A histidine sat in the middle of the site, on a helix of the target, a PadR-like family transcriptional regulator from Reichenbachiella. Threonines lay further along that helix, and arginines stood around it. The binder was a minibinder of 90 residues. Every structure and every effect on binding described here came from computation, with nothing measured at the bench.

The target sequence: MKGSNLGEFQEVVLLSILILDDEAYGLKIQQELSSRLKRTLSRGALHTALTRLEEKGFITSHTGGATAERGGRRKRYYTLTNAGKEALKQARELRDEMWSLIPKLSLS

The starting binder: MSDKEREKLLEEAIEAYKEAKKEVKDEEAKEFALAILALIKIIAEDPDYLKDGDFEKESKELREEYKKIIKKFPNEKLKELMKIFLKLLQ

Structure prediction before any mutation:
Amino acid sequence: MKGSNLGEFQEVVLLSILILDDEAYGLKIQQELSSRLKRTLSRGALHTALTRLEEKGFITSHTGGATAERGGRRKRYYTLTNAGKEALKQARELRDEMWSLIPKLSLS
Amino acid sequence: MSDKEREKLLEEAIEAYKEAKKEVKDEEAKEFALAILALIKIIAEDPDYLKDGDFEKESKELREEYKKIIKKFPNEKLKELMKIFLKLLQ
Repeated sequence: MKGSNLGEFQEVVLLSILILDDEAYGLKIQQELSSRLKRTLSRGALHTALTRLEEKGFITSHTGGATAERGGRRKRYYTLTNAGKEALKQARELRDEMWSLIPKLSLS
Repeated sequence: MSDKEREKLLEEAIEAYKEAKKEVKDEEAKEFALAILALIKIIAEDPDYLKDGDFEKESKELREEYKKIIKKFPNEKLKELMKIFLKLLQ
């Protein structure tokens, strides 16, 4: 069902990967999310979420190849699949619909 | 340990995790395998995490939990995952 495929944390992880574009590796994703959430994000929790999202088919990953340069270390980069992008769109559409149904006085 | 050696161990850990997940039926054991892999991924990307106080606590808890899990749900791929983790501590 719409929205049932993503938890709130999974959603922001996917958004962070899109924001980082071609720089979306674990440490950078952790830094981006920690900054946005204004708290220290557990690196273990992040990598657990990344693995689960990959198992669901919402992201793929690759290690930077022989030509990759990253301070002497190869990085594992993440990108959204079409299924991951669709899951994000559906979650946003559900929220937008529900927001539009709120009586205006209820938020005042 | 070199960055190339860590990367090789990470790839081995990913394969062992996939096989352990297929072989182990218990969800607690699957979650434990995922926890091992998460730490291995962090160390492979950032070996300085080995010196972090958060890692020391996480490592101790992981090793204590391993003793419980492996007795209840013996599995060679789960043992292989733990061996890879322990090699990264060297």

That histidine was the target's His47, and the binder's second helix met it with Ala38, Lys41 and Ile42. From the same helix, Leu34 rested against target Thr48, Thr51 and Arg52, while Glu45 hydrogen-bonded to the backbone of target Gly26 and Leu27. Just beyond, binder Asp46 paired with target Arg43. The binder's first helix offered acidic side chains to target Arg73, Arg74 and Arg76, and brought Tyr17 and Lys21 to target Glu55.

Each round edited the running best, initially this design, and edits were carried forward only when they improved the prediction.

## Round 1

E11D+L37N was predicted to weaken binding. In the binder's first helix, Glu11 had formed a salt bridge with target Arg76, and in the second, Leu37 had grazed target Thr51. The variant could not be placed reliably. Shortening the acid or making a hydrophobic position polar could each have contributed.

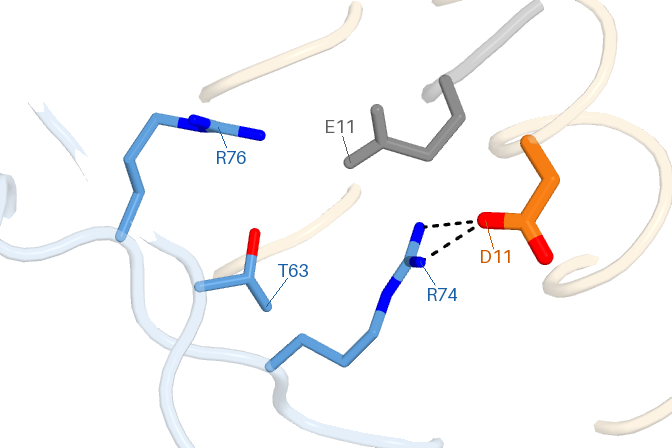
E11D, with the old side chain in gray, the new one in orange, and target Thr63, Arg74 and Arg76 in blue. These views use one predicted model apiece and draw its polar contacts as dashes; only those that persist from model to model count as bonds in the text.

## Round 2

With K4E+R6Y, both in the first helix, predicted affinity was higher, and this became the running best. Binder Arg6 had sat near the like-charged target Arg73, whereas tyrosine made no lasting contact. Binder Glu4 brushed target Arg74, and Glu7 gained a hydrogen bond to target Thr63. Shedding positive charge beside an arginine-rich loop plausibly helped, though neither edit was tested alone.

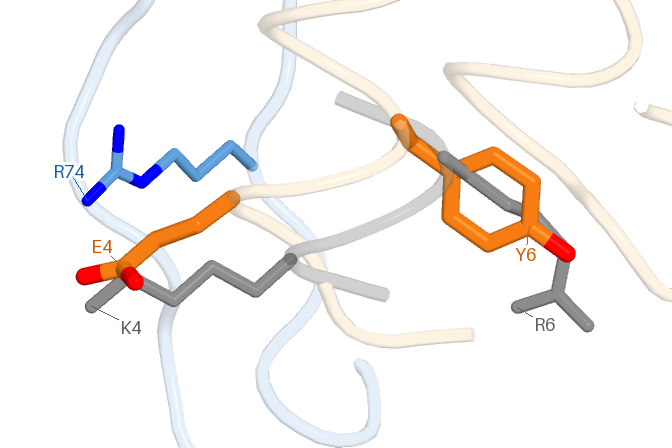
K4E+R6Y beside target Arg74.

## Round 3

E45A+D46W was expected to be a much weaker binder. Binder Glu45 had hydrogen-bonded to the backbone of target Gly26 and Leu27, and Asp46, in the following loop, had paired with target Arg43. Neither replacement could supply an acid's interactions, and no dependable pose emerged.

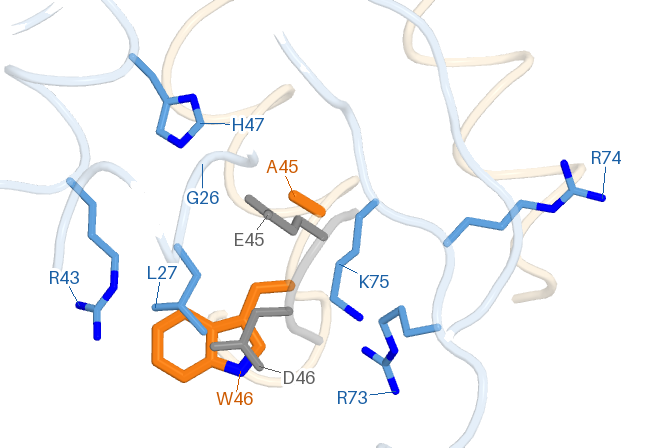
E45A+D46W among target Gly26, Leu27, Arg43 and His47.

## Round 4

Predicted affinity was far lower for E4L+E45R, whose position on the target was uncertain. Binder Glu4 had only skimmed target Arg74, but Glu45 had held the target backbone. An arginine there may have been repelled by the basic surroundings, although the two edits were not separated.

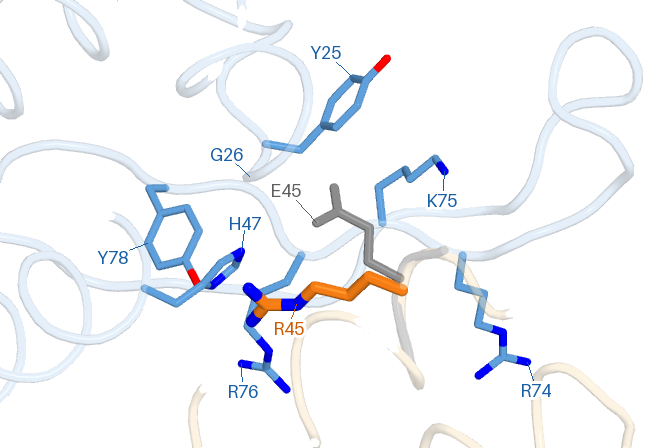
E45R laid onto the earlier design's pose, near target Gly26, His47, Lys75 and Arg76.

## Round 5

L37Q+I42E, both in the second helix, lowered predicted affinity. Binder Ile42 had leaned on target Arg43 and His47, and glutamate kept only the histidine, forming no salt bridge with the arginine. Binder Gln37 lost the leucine's light touch on target Thr51, and the pose shifted. One or both positions may have needed a nonpolar side chain.

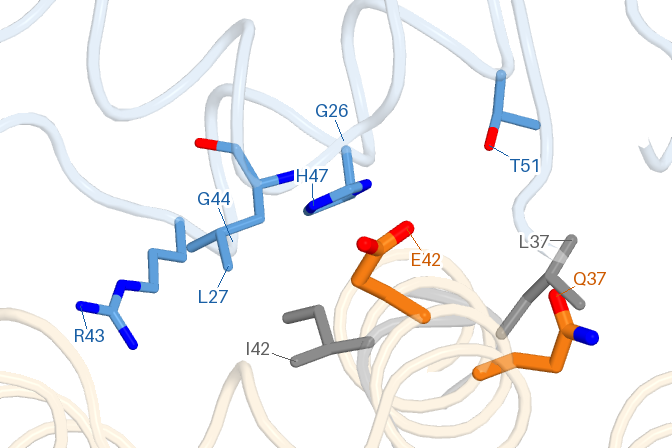
L37Q+I42E with target Arg43, His47 and Thr51.

## Round 6

Y17I+L34K was predicted to weaken binding greatly, and gave no trustworthy pose. Isoleucine lacked the hydroxyl with which binder Tyr17 could hydrogen-bond to target Glu55. Lysine put a positive charge where binder Leu34 had nestled against target Thr48, Thr51 and Arg52. Either change could have been costly.

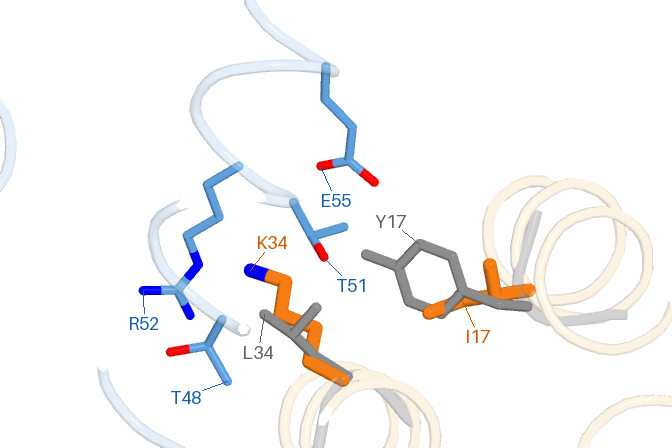
Y17I+L34K laid onto the earlier design's pose, facing target Thr48, Thr51, Arg52 and Glu55.

## Round 7

E31D+E45W left predicted affinity about the same and was not kept. In the binder's second helix, Asp31 preserved the salt bridge to target Arg52. Binder Trp45 gave up the backbone hydrogen bonds and lay against target His47 and Arg76, while Glu58, in the third helix, bonded to the backbone of target Gly44. The new contacts may have offset the losses.

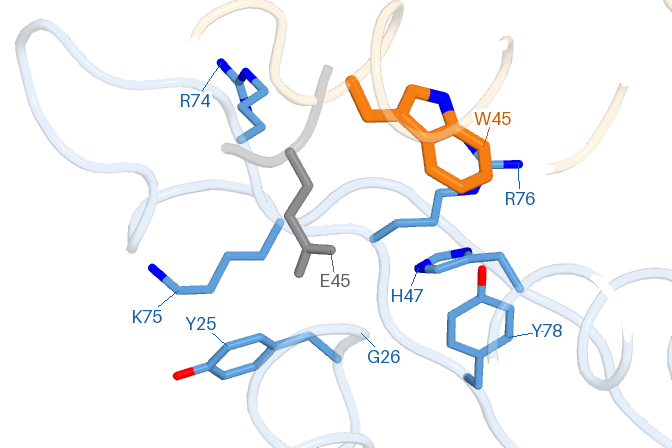
E45W near target Gly26, His47 and Arg76.

## Round 8

V24I+S59G also made little difference to predicted affinity, so the running best stood. Neither binder position, one in a loop and one in the third helix, had steady contact with the target before or after.

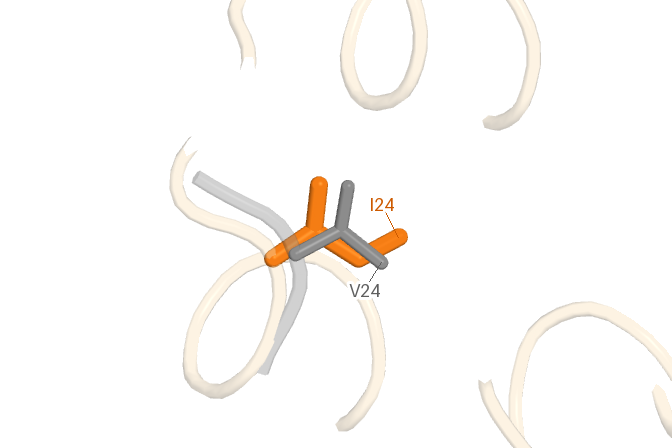
V24I, with no target residue near enough to draw.

## Round 9

I42V was predicted to strengthen binding and was carried forward. Valine, one carbon smaller, still met target Arg43 and His47. Binder Ala38 now reached target Gly44, and binder Glu45 gained a salt bridge to target Arg43, although the first helix lost hydrogen bonds. The smaller side chain perhaps let the second helix settle more snugly.

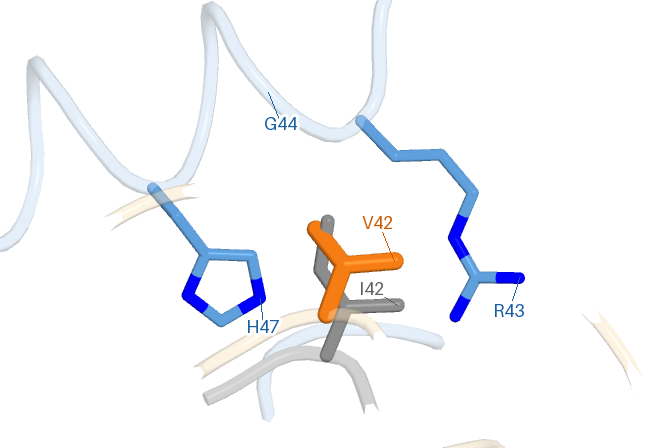
I42V against target Arg43, Gly44 and His47.

## Round 10

For E45L alone, predicted affinity was much lower. Binder Glu45 had engaged the backbone of target Gly26 and Leu27 as well as the target's Arg43 and His47. Leucine merely brushed target His47 and Arg73, and binder Lys41 lost its hold on that histidine. In this pose, gains at binder Leu39 and Glu58 apparently fell short of compensating.

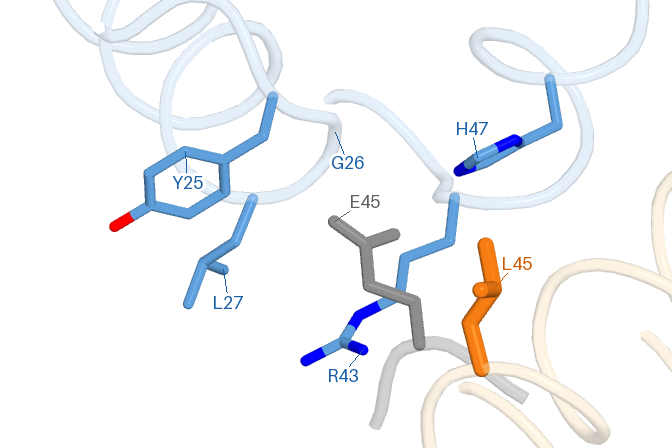
E45L with target Gly26, Leu27, Arg43 and His47.

## Round 11

A44Y+P47W, where the second helix ran into a loop, was expected to be a weaker binder. Binder Tyr44 made a backbone hydrogen bond to target Arg73, which the alanine had scarcely reached, and Trp47 rested on that arginine as proline had. However, binder Glu45 lost its salt bridge to target Arg43, possibly because the added bulk disturbed the helix end.

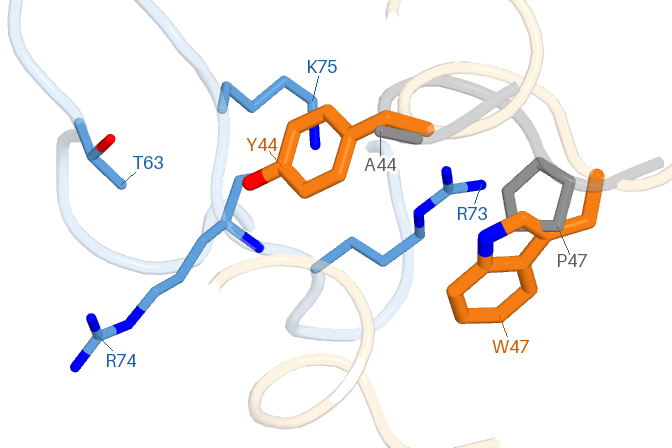
A44Y+P47W beside target Arg73, Arg74 and Lys75.

## Round 12

E45K was predicted to weaken binding sharply, with no reliable placement of the binder. It reversed the charge of a side chain that had paired with target Arg43. Together with the earlier arginine variant, this suggested that positive charge was unwelcome at binder position 45.

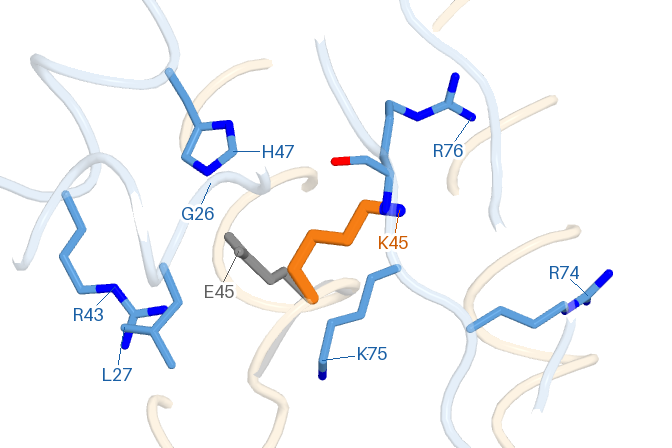
E45K laid onto the earlier design's pose, among target Arg43, His47, Lys75 and Arg76.

## Round 13

With E45S, predicted affinity was far lower. Serine made only glancing contact with target Arg43 and Arg74, and binder Asp46 no longer lay against the former. It was probably too short to keep the glutamate's hydrogen bonds and too small to offer much surface instead.

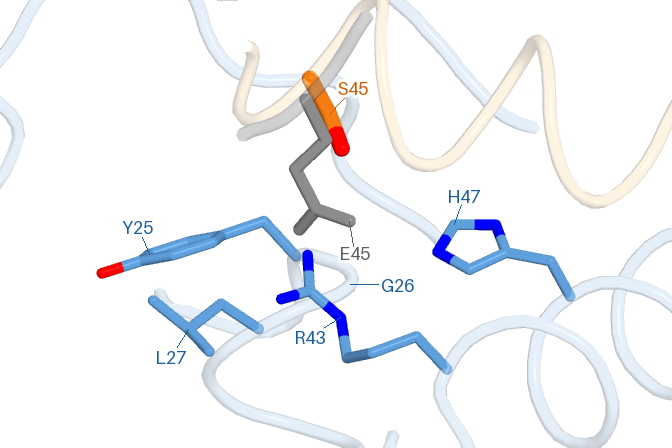
E45S near target Gly26, Leu27, Arg43 and His47.

## Round 14

A38Y was expected to be a far weaker binder. Binder Ala38, in the middle of the second helix, had fitted against target Gly44 and His47. The variant found no convincing pose, most likely because an aromatic ring had no room where the helices came so close.

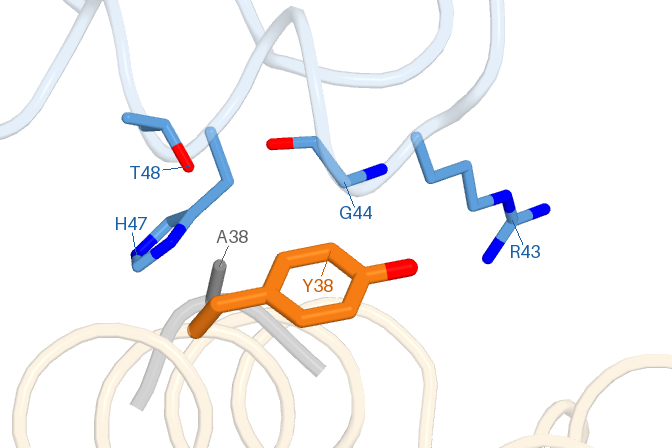
A38Y facing target Gly44, His47 and Thr48.

## Round 15

Predicted affinity was lower after Y49K. In the binder's loop, Tyr49 had lain against target Arg43. Lysine did too, but set its positive charge beside the arginine's, and binder Val42 lost contact with target His47. Repulsion was the likely cause.

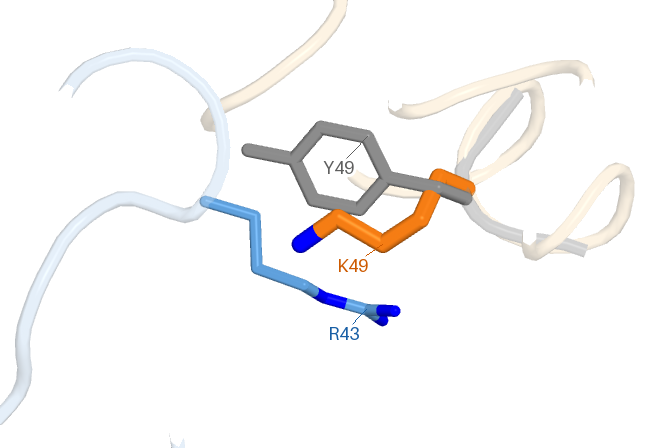
Y49K next to target Arg43.

## Round 16

D26S+E45L was predicted to strengthen binding and became the running best. Binder Leu45 traded the glutamate's polar contacts for a seat against target His47 and Arg76. The adjoining binder loop took up polar work: Asp46 hydrogen-bonded to target His47, and Asp48 met target Leu27 and paired with target Arg43.

Leucine alone had fared far worse on the same parent, so the difference lay with D26S. Yet that binder loop position had no steady target contact before or after, and the contacts did not explain its influence.

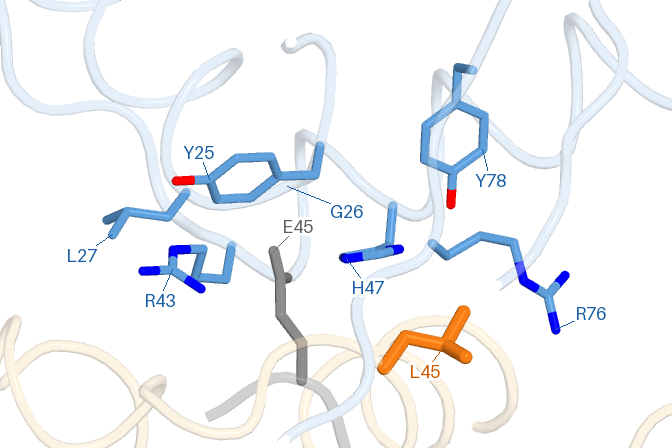
E45L with target Leu27, Arg43, His47 and Arg76.

## Round 17

D3E+Y49R gave a much lower predicted affinity. In the first helix, binder Glu3 replaced a salt bridge to target Arg74 with a hydrogen bond to its backbone. Binder Arg49 pressed against target Arg43, which the tyrosine had by now only skimmed, and binder Asp46 and Asp48 lost their salt bridges to it. This echoed Y49K and suggested repulsion, though D3E may have contributed.

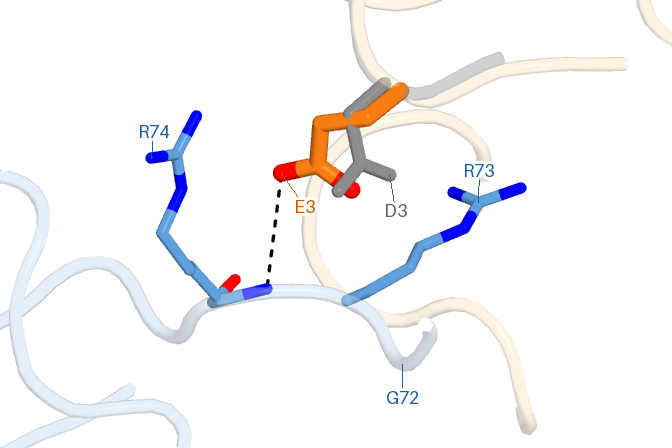
D3E beside target Gly72, Arg73 and Arg74.

## Round 18

K41N+E58N was predicted to weaken binding severely, leaving the pose unresolved. Binder Lys41 had stretched along target His47 and hydrogen-bonded to target Thr51, while binder Glu58 had bonded to target Ser42 and the backbone of target Gly44. Asparagine may have lacked the reach for one or both roles.

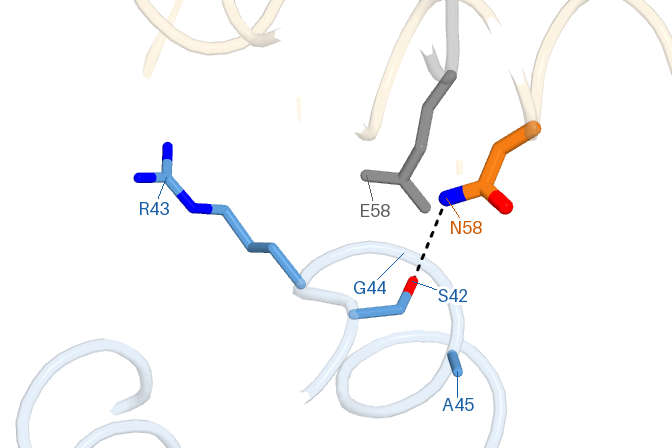
E58N near target Ser42, Arg43 and Gly44.

## Round 19

Y17E+L34M was expected to be a much weaker binder, and could not be positioned with confidence. Glutamate put a negative charge where binder Tyr17 had met target Glu55, and methionine replaced the branched Leu34 facing target Thr48, Thr51 and Arg52. Repulsion between the acids was plausible, but so was a poorer fit for methionine.

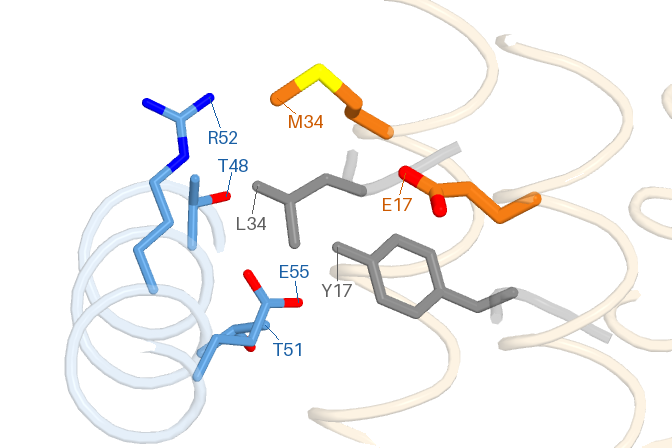
Y17E+L34M with target Thr48, Thr51, Arg52 and Glu55.

## What the target wanted

The overall best came from round 16 and carried K4E+R6Y+D26S+I42V+E45L. Its predicted affinity was far higher than the starting design's, and its interface was modelled with confidence.

The final binder: MSDEEYEKLLEEAIEAYKEAKKEVKSEEAKEFALAILALIKVIALDPDYLKDGDFEKESKELREEYKKIIKKFPNEKLKELMKIFLKLLQ

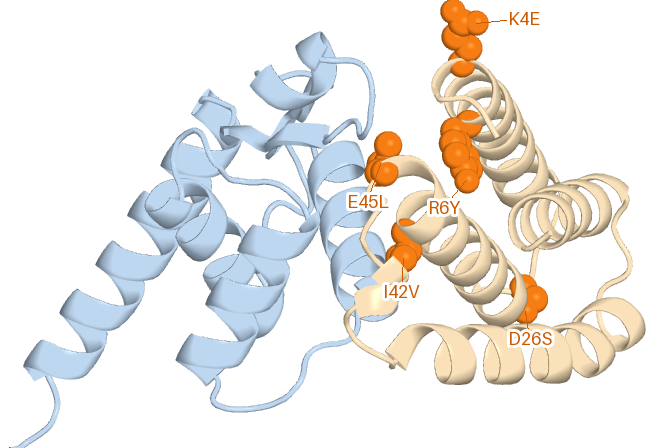
The whole final complex, with the target in pale blue, the binder in pale orange, and side chains that differ from the start as orange spheres.

The predictions favored a binder helix fitted closely around target His47, with a small Ala38, a compact nonpolar Val42 and a long Lys41 that also reached target Thr51. Further along, they favored keeping binder Leu34 against the target's threonines and binder Tyr17 beside target Glu55, where binder Lys21 added a salt bridge. Binder positions 17, 34 and 41 were edited only in pairs, so their individual importance remained uncertain.

They also favored acids facing the target's arginines: binder Asp46, Asp48 and Asp52 around target Arg43, and binder Asp3 and Glu7 at target Arg74. Another acid, binder Glu58, hydrogen-bonded to target Ser42 and Gly44. Binder position 45 depended on context, accepting either a glutamate bonded to the target backbone or, alongside certain other edits, a sizeable hydrophobic side chain against target His47 and Arg76.

What the predictions disfavored in the binder was positive charge at positions 45 and 49, a very small side chain at 45, a bulky ring at 38, and polar replacements at 37 and 42 together.